Changing an antibody Fv against 8-oxo-dGTP diphosphatase

The target is a bacterial 8-oxo-dGTP diphosphatase: MVPVLAAIILNHDGSVLLAQRRPDKTNPLKWEFPGGKLKVKESPEYCLTREIEEELGLKIAVRQLFSAVNYSYPHENILLLAYFAELMTGSLRLSDHKEIRWVPIEKLVNYELSPADIPIVEKLVENFKGSYPSLFSL

The starting Fv, numbered sequentially along each chain, is: VH: QVQLVQSGAEMKKPGASVKVSCKASGYIFTDFLIHWVRQAPGQGLEWMGWINPDNGKTNYAQKFQDWVTMTRDTSINTAYMELRLRSDDTAVYYCARLIVHFFKPALGDWGQGTLVTVSS VL: DIQMTQSPSFLSASVGDRVTITCRASQGIKKYLAWYQQKPGKAPKLLIYAADTLYRGVPSRFGGSGSGTEFTLTISSLQPEDFATYYCQQVYSKTLTFGPGTKVEIK

Backbone model:
């Protein structure tokens, strides 16, 4: 089982960053929370700060673990650990992704997500509806 | 940088209507609720309601339910508040963007305010 | 509607003083409370959300606490630029309501 970390990066207005995978990658053009594989002797906080700066040019402050997803691909089983993070600084530079978008939690369901990210988004939306029902008023 | 820029001051008589505009920039207009809040001279803040710019849905405080209409034009990133005026409606009218950070809402960005004066 | 009250309505304090403003809700609102600062002739500014969390760019001398029906805003060392009116607002129900305000004057 391979530990993979993901950052649920919050802007100051509470929108979260989704990143679109390149067409030449696995799960091509799917949207995901950015991150990467945990390296030997690396803390989750350091892993995420390093990966996000490398991939996106952003500096983040890593907060609490939000969700863990045990996902099985045909050739690899991963443990996806999704942490909340706050955007601090940085100028966006894309190196590994086709596009990024800042998305309010309620609209995350409108995106074609990588399969392992789907349970994370479902939990985010469920918690959001329970915390602020008037934002979801129909 | 998020900005909410409101239309200029208005002078009106009782029975007229006023339509205050609030032009948004620096974010995706349809992603956040716009609230309207007023403040009579020397008085506190009074919440009037909100509009969801994505679908045009509104929620009005009961006091304003038959008097206010909130609309938007997504092609120019502008919200509107229209009020049928009575003599006690003199106030500064603010628009504000609702943000939700870690599942907790607050009015994070405010327009500069629009003075509406109602004189007989 | 959830009624909000504030006390005191008015206070006068010296630079360097610790100032405490109280806000009460007519029913439980958990931590769904925000605090705003408004200076004369200006729009309100968000200070605190979630009862106790400082908004970005707000000086650390401001603090919030409380849950349920009672909340406080504290200024640990009052500065000249803190002359303003402070409003609480419940953000729990479908109809959002403000407290009546607390005007802070510096002696």
């Amino acid at each position: 089982m391979v530990p993979v970390l993901a950052a649920i990066i919050l802007n100051h207005d509470g929108s979260v960053l989704l990143a679109q995978r390149r067409p030449d990658k696995t799960n091509p053009l799917k949207w995901e929370f950015p991150g990467g594989k945990l390296k030997v002797k690396e803390s989750p906080e350091y892993c995420l700060t390093r990966e996000i700066e490398e991939e996106l040019g952003l500096k983040i402050a890593v907060r609490q673990l939000f969700s863990a997803v045990n996902y099985s691909y045909p050739h690899e089983n991963i443990l996806l650990l999704a942490y909340f993070a706050e955007l601090m600084t940085g100028s966006l530079r894309l190196s590994d992704h086709k596009e990024i978008r800042w998305v309010p939690i309620e609209k995350l369901v409108n995106y074609e997500l990588s399969p392992a990210d789907i349970p994370i988004v479902e939990k985010l939306v469920e918690n959001f509806k329970g915390s602020y029902p008037s934002l979801f008023s129909l | 940088q998020v900005q909410l820029v409101q239309s200029g001051a208005e002078m009106k008589k009782p029975g007229a209507s006023v339509k205050v505009s609030c032009k948004a920039s620096g974010y995706i207009f349809t992603d956040f609720l716009i609230h309207w809040v007023r403040q009579a001279p020397g008085q506190g803040l009074e919440w009037m309601g909100w509009i969801n710019p994505d679908n045009g849905k509104t929620n009005y405080a009961q006091k304003f339910q038959d008097w206010v209409t909130m609309t938007r034009d997504t092609s120019i990133n502008t919200a509107y508040m229209e009020l049928r005026l009575r003599s006690d409606d003199t106030a500064v009218y603010y628009c504000a963007r609702l943000i939700v950070h870690f599942f907790k809402p607050a009015l994070g960005d405010w327009g500069q305010g629009t003075l509406v004066t109602v004189s007989s | 509607d959830i009624q909000m009250t504030q006390s005191p309505s008015f206070l006068s304090a010296s630079v360097g003083d610790r100032v405490t403003i109280t806000c009460r809700a007519s029913q439980g609102i958990k931590k769904y409370l925000a605090w705003y600062q408004q200076k004369p002739g200006k729009a309100p500014k968000l200070l605190i959300y979630a009862a106790d969390t400082l908004y970005r760019g707000v000086p650390s001398r401001f603090g919030g606490s409380g849950s349920g029906t009672e909340f406080t805003l504290t200024i640990s060392s009052l500065q000249p630029e803190d002359f303003a009116t402070y409003y609480c607002q419940q953000v729990y129900s479908k109809t959002l309501t403000f407290g009546p305000g607390t005007k802070v004057e510096i002696k």

All structures and binding outcomes here are computed predictions, not measurements.

The first mutant combines VH D31S, VH H101P and VL Y32H, and is far inferior by the score to the starting design, which serves as the template. In the template, VH Asp31 in CDR-H1 forms a salt bridge with the target's Lys107 (residues without a chain label are the target's). VH His101 in CDR-H3 rests against His12 and Gly14, and VL Tyr32 in CDR-L1 hydrogen-bonds to the Ser131 backbone. The mutant has no reliable predicted pose, but serine gives up the charge and proline constrains the loop, and either could matter.

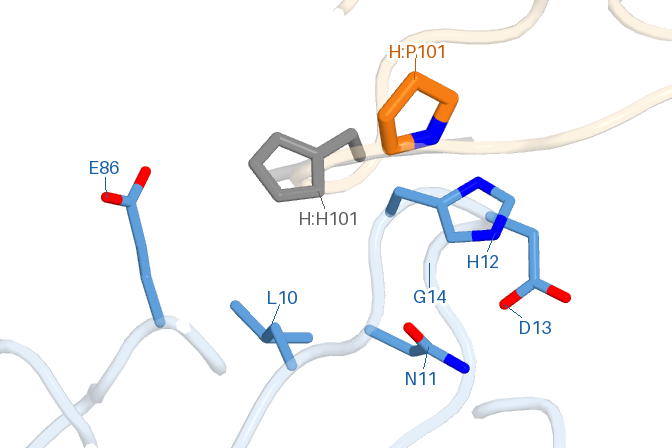
VH H101P near the target's His12, Gly14 and Glu86, with the old side chain gray, the new one orange and target residues blue. Here and below, any dashes link polar atoms that lie close in one sampled model; a bond that most other predictions lack is treated as absent in the text.

Pairing VH F103I with VL Y32I gives a far inferior score. VH Phe103 lies against Phe84, Ile105, Asn127, Phe128 and Ser131, a largely hydrophobic patch. The mutant cannot be placed with confidence. Isoleucine may fill that patch poorly, and it lacks the hydroxyl of VL Tyr32.

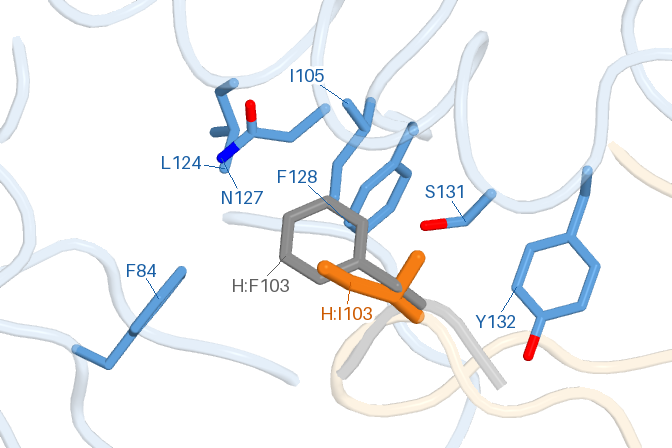
VH F103I beside the target's Phe84, Ile105 and Phe128.

With VH L33T, VH I99T and VL Y55F, the score is far inferior to the template's. The original residues touch Leu135, Asp13 and His12, respectively. No dependable pose emerges, so reduced hydrophobic packing by the two threonines is only a possible cause.

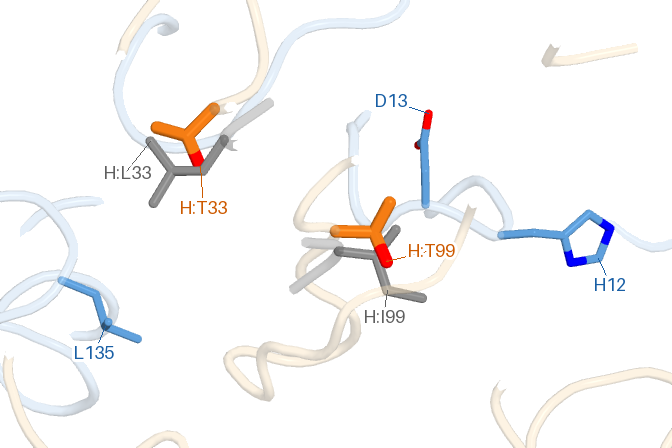
VH I99T and VH L33T with the target's His12, Asp13 and Leu135.

The mutant carrying VH D31F and VH V100Y is far inferior by the score. VH Val100 makes a backbone-to-backbone hydrogen bond with Asp13 and leans on Phe128. The new pose is uncertain, but tyrosine might crowd this spot, while phenylalanine cannot form the salt bridge to Lys107.

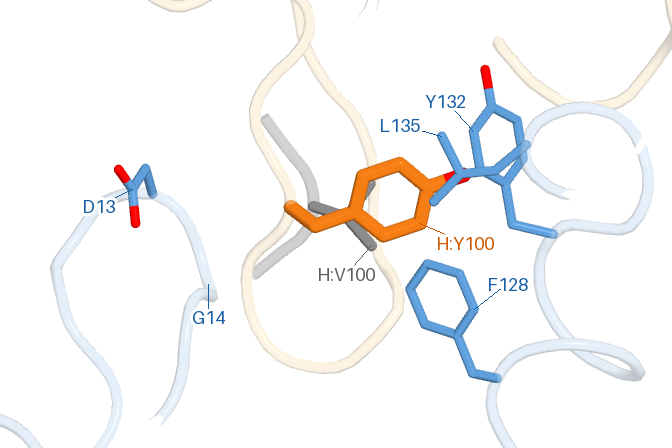
VH V100Y, overlaid on the template's pose, near the target's Asp13 and Phe128.

VH F102Y and VH F103Y together are superior by the score, and this mutant becomes the template. VH Tyr102 stays against Phe84 and trades packing on Leu10 and Glu86 for a hydrogen bond to Gln64. VH Tyr103 keeps most of the old contacts and adds a hydrogen bond to the Leu124 backbone. Nearby, VH His101 gains one to Glu86. Tyrosine probably suits these sites because it retains the ring while reaching polar partners at the edge.

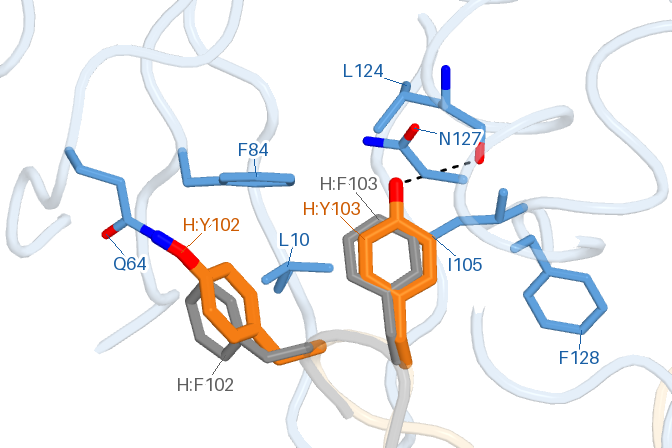
VH F102Y and VH F103Y among the target's Gln64, Phe84, Leu124 and Phe128.

Adding VH D54Y, VL Y55W and VL L96V yields a far inferior score. In the template, VH Asp54 in CDR-H2 makes a second salt bridge to Lys107, VL Tyr55 touches His12, and VL Leu96 touches Leu135. Without a trustworthy pose, the lost charge cannot be separated from the two changes in size.

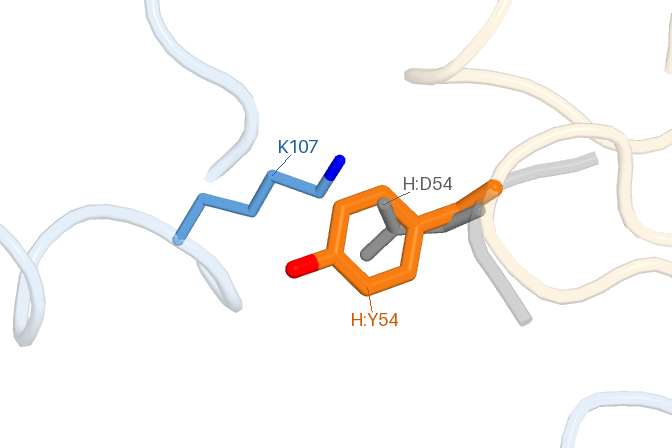
VH D54Y next to the target's Lys107.

For VH V100I with VH Y102E, the score is far inferior. VH Ile100 touches Phe128 and Tyr132 but loses the backbone bond to Asp13. VH Glu102 forms a salt bridge with Arg63, yet gives up the ring's packing and sits close to the like-charged Glu86. VH Thr30 and VH Asp31 lose their bonds to Lys107, and VH Tyr103 its bond to Leu124. One new ion pair apparently cannot offset this much disruption.

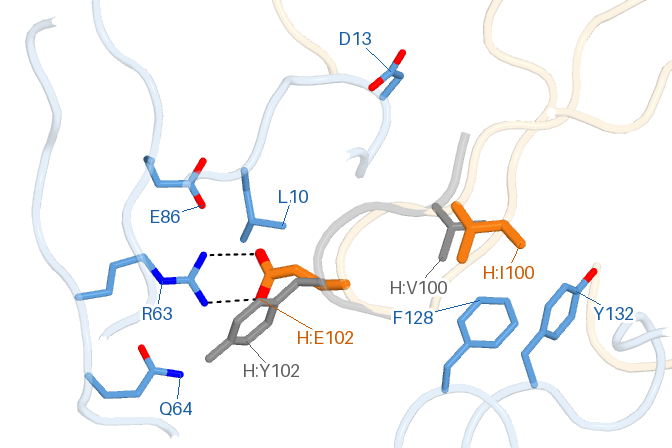
VH V100I and VH Y102E with the target's Asp13, Arg63, Glu86 and Phe128.

The combination of VH W50L and VH H101F is superior by the score and is carried forward. VH Leu50 in CDR-H2 packs against Leu138, whereas the tryptophan met Leu135. VH Phe101 keeps the histidine's contacts with Leu10, His12 and Gly14, and rests on Glu86 instead of hydrogen-bonding to it. VH Tyr102 takes over that bond, releasing Gln64. The gain may reflect better nonpolar packing with Glu86 still satisfied, though neither change is tested alone.

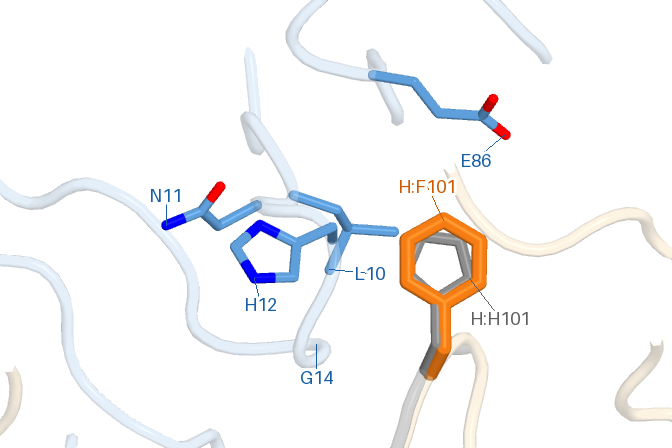
VH H101F beside the target's Leu10, His12, Gly14 and Glu86.

VH D31S plus VH Y103F is far inferior by the score. These changes remove a charge that pairs with Lys107 and the hydroxyl that bonds to Leu124, and the model finds no convincing pose.

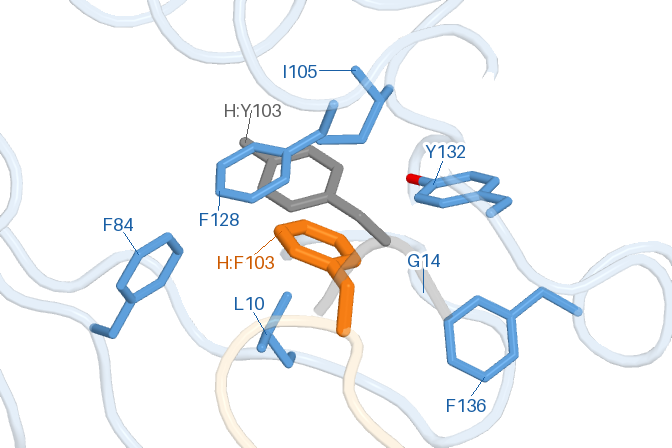
VH Y103F near the target's Phe84, Ile105 and Phe128.

Reverting both tyrosines, through VH Y102F and VH Y103F, is inferior by the score. Both rings still pack, but the hydrogen bonds to Glu86 and Leu124 disappear, as does a backbone bond from VL Val91 to Tyr132. This supports the value of the hydroxyls as a pair. The drop is milder than in the preceding mutant, which casts suspicion on VH D31S there.

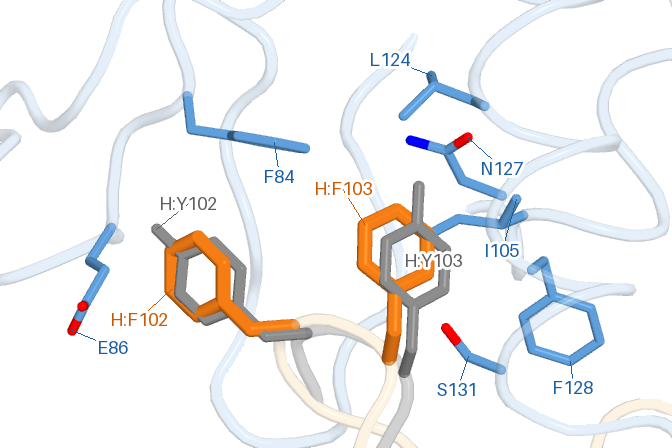
VH Y102F and VH Y103F with the target's Phe84, Glu86 and Leu124.

A mutant with VH V100K, VL Y55H and VL V91L is superior by the score, so all three changes enter the template. VH Lys100 preserves the Asp13 backbone bond and the Phe128 contact, and adds a salt bridge to Glu106. Its long, flexible chain can pack while delivering a charge, making it the likeliest contributor. VL His55 in CDR-L2 loses steady contact with the target, and VL Leu91 in CDR-L3 keeps the backbone bond to Tyr132.

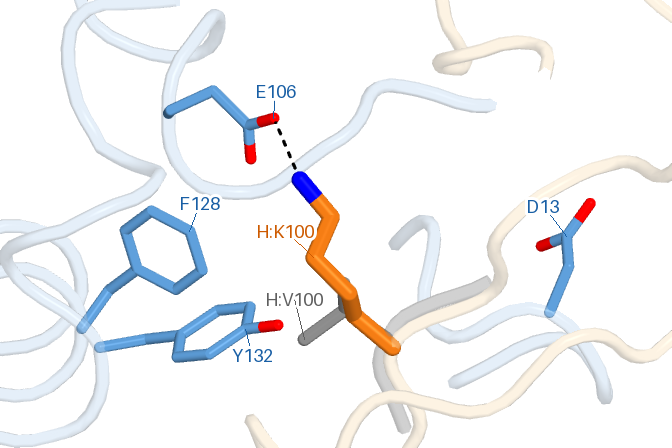
VH V100K with the target's Asp13, Glu106 and Phe128.

Introducing VH D31S, VH F101L and VL L91V makes the score far inferior, and leaves the pose unresolved. Leucine may cover Leu10, Asn11, His12 and Glu86 less well than the ring of VH Phe101, while the VL change only restores the earlier valine. Every mutant lacking VH Asp31 has fared badly, though always with other changes present.

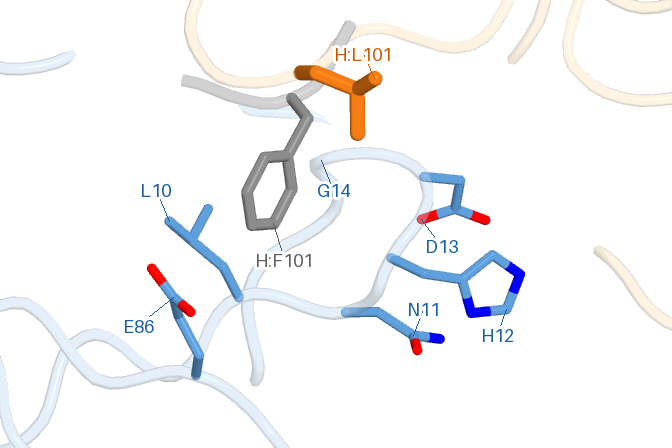
VH F101L, overlaid on the template's pose, near the target's Leu10, His12 and Glu86.

VH K104I with VL T95S is about equal by the score, and the template stays. Neither original residue, in CDR-H3 and CDR-L3 respectively, holds a steady target contact. The isoleucine only grazes Tyr132 and the serine makes no lasting contact, which fits peripheral positions.

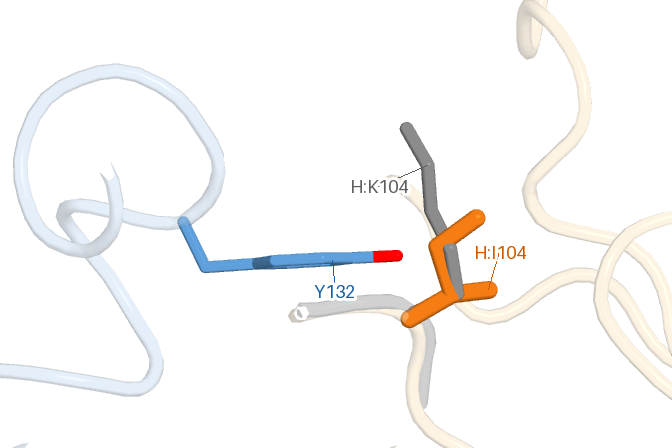
VH K104I near the target's Tyr132.

The score for VH R97S with VH K100R is far inferior. In the template, VH Arg97 forms a salt bridge with Asp13, which serine cannot replace. Arginine at VH position 100 keeps the charge but has a bulkier tip. With no credible pose, either could be responsible.

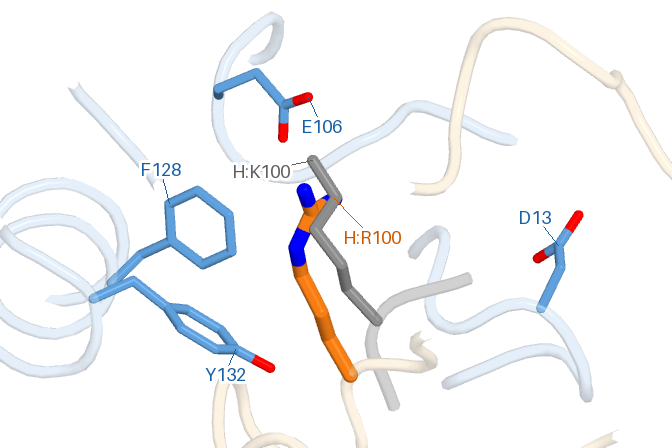
VH K100R beside the target's Asp13, Glu106 and Phe128.

Together, VH D54I, VH F101I and VH Y103F are far inferior by the score. VH Ile54 merely brushes Lys107 where the aspartate formed a salt bridge. VH Ile101 touches Asp13 instead of the surface from Leu10 to His12, and VH Phe103 packs against Leu124 without a hydrogen bond. A new bond from VL Arg56 to the Leu87 backbone apparently does not compensate.

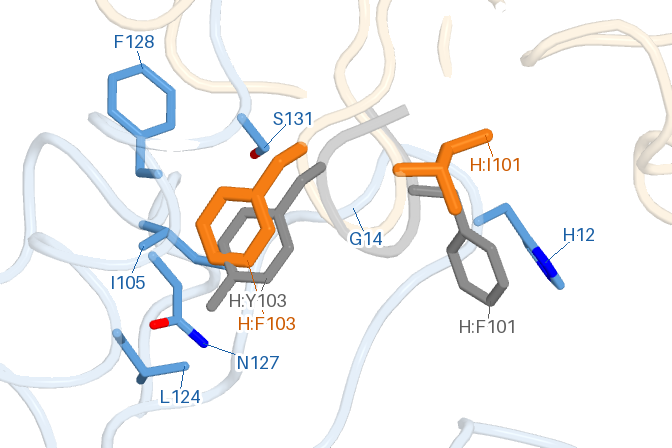
VH F101I and VH Y103F with the target's His12, Leu124 and Phe128.

The best design carries VH W50L, V100K, H101F, F102Y and F103Y, with VL Y55H and V91L. It is far superior to the start by the score, and its predicted interface is confident.

Its sequence is: VH: QVQLVQSGAEMKKPGASVKVSCKASGYIFTDFLIHWVRQAPGQGLEWMGLINPDNGKTNYAQKFQDWVTMTRDTSINTAYMELRLRSDDTAVYYCARLIKFYYKPALGDWGQGTLVTVSS VL: DIQMTQSPSFLSASVGDRVTITCRASQGIKKYLAWYQQKPGKAPKLLIYAADTLHRGVPSRFGGSGSGTEFTLTISSLQPEDFATYYCQQLYSKTLTFGPGTKVEIK

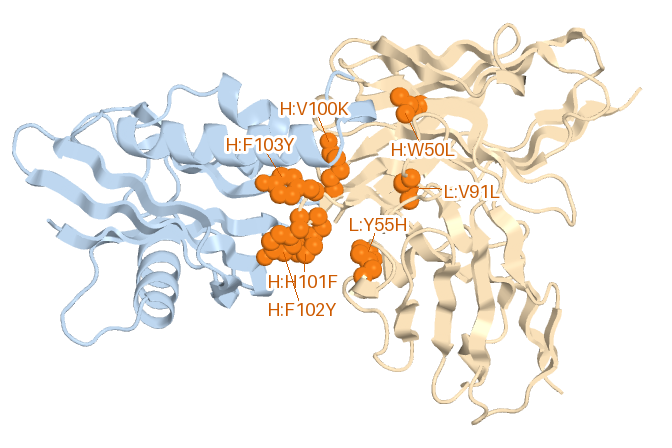
The final complex, with the target pale blue, the Fv pale orange and side chains that differ from the start as orange spheres.

For this target, the predictions favor an interface centered on an aromatic CDR-H3: VH Phe101 over Leu10 and His12, VH Tyr102 against Phe84 with a bond to Glu86, and VH Tyr103 against Ile105 and Phe128 with a bond to the Leu124 backbone. Around these, they favor complementary charges, with VH Asp31 and VH Asp54 facing Lys107, VH Arg97 facing Asp13, and VH Lys100 facing Glu106. VH Leu50 against Leu138 and VL Tyr32 bonded to Ser131 support the rim. Although the changes came in groups, the predictions argue against removing those charges, replacing the rings with aliphatic side chains, placing an acid beside Glu86, or disturbing the backbone bond to Asp13.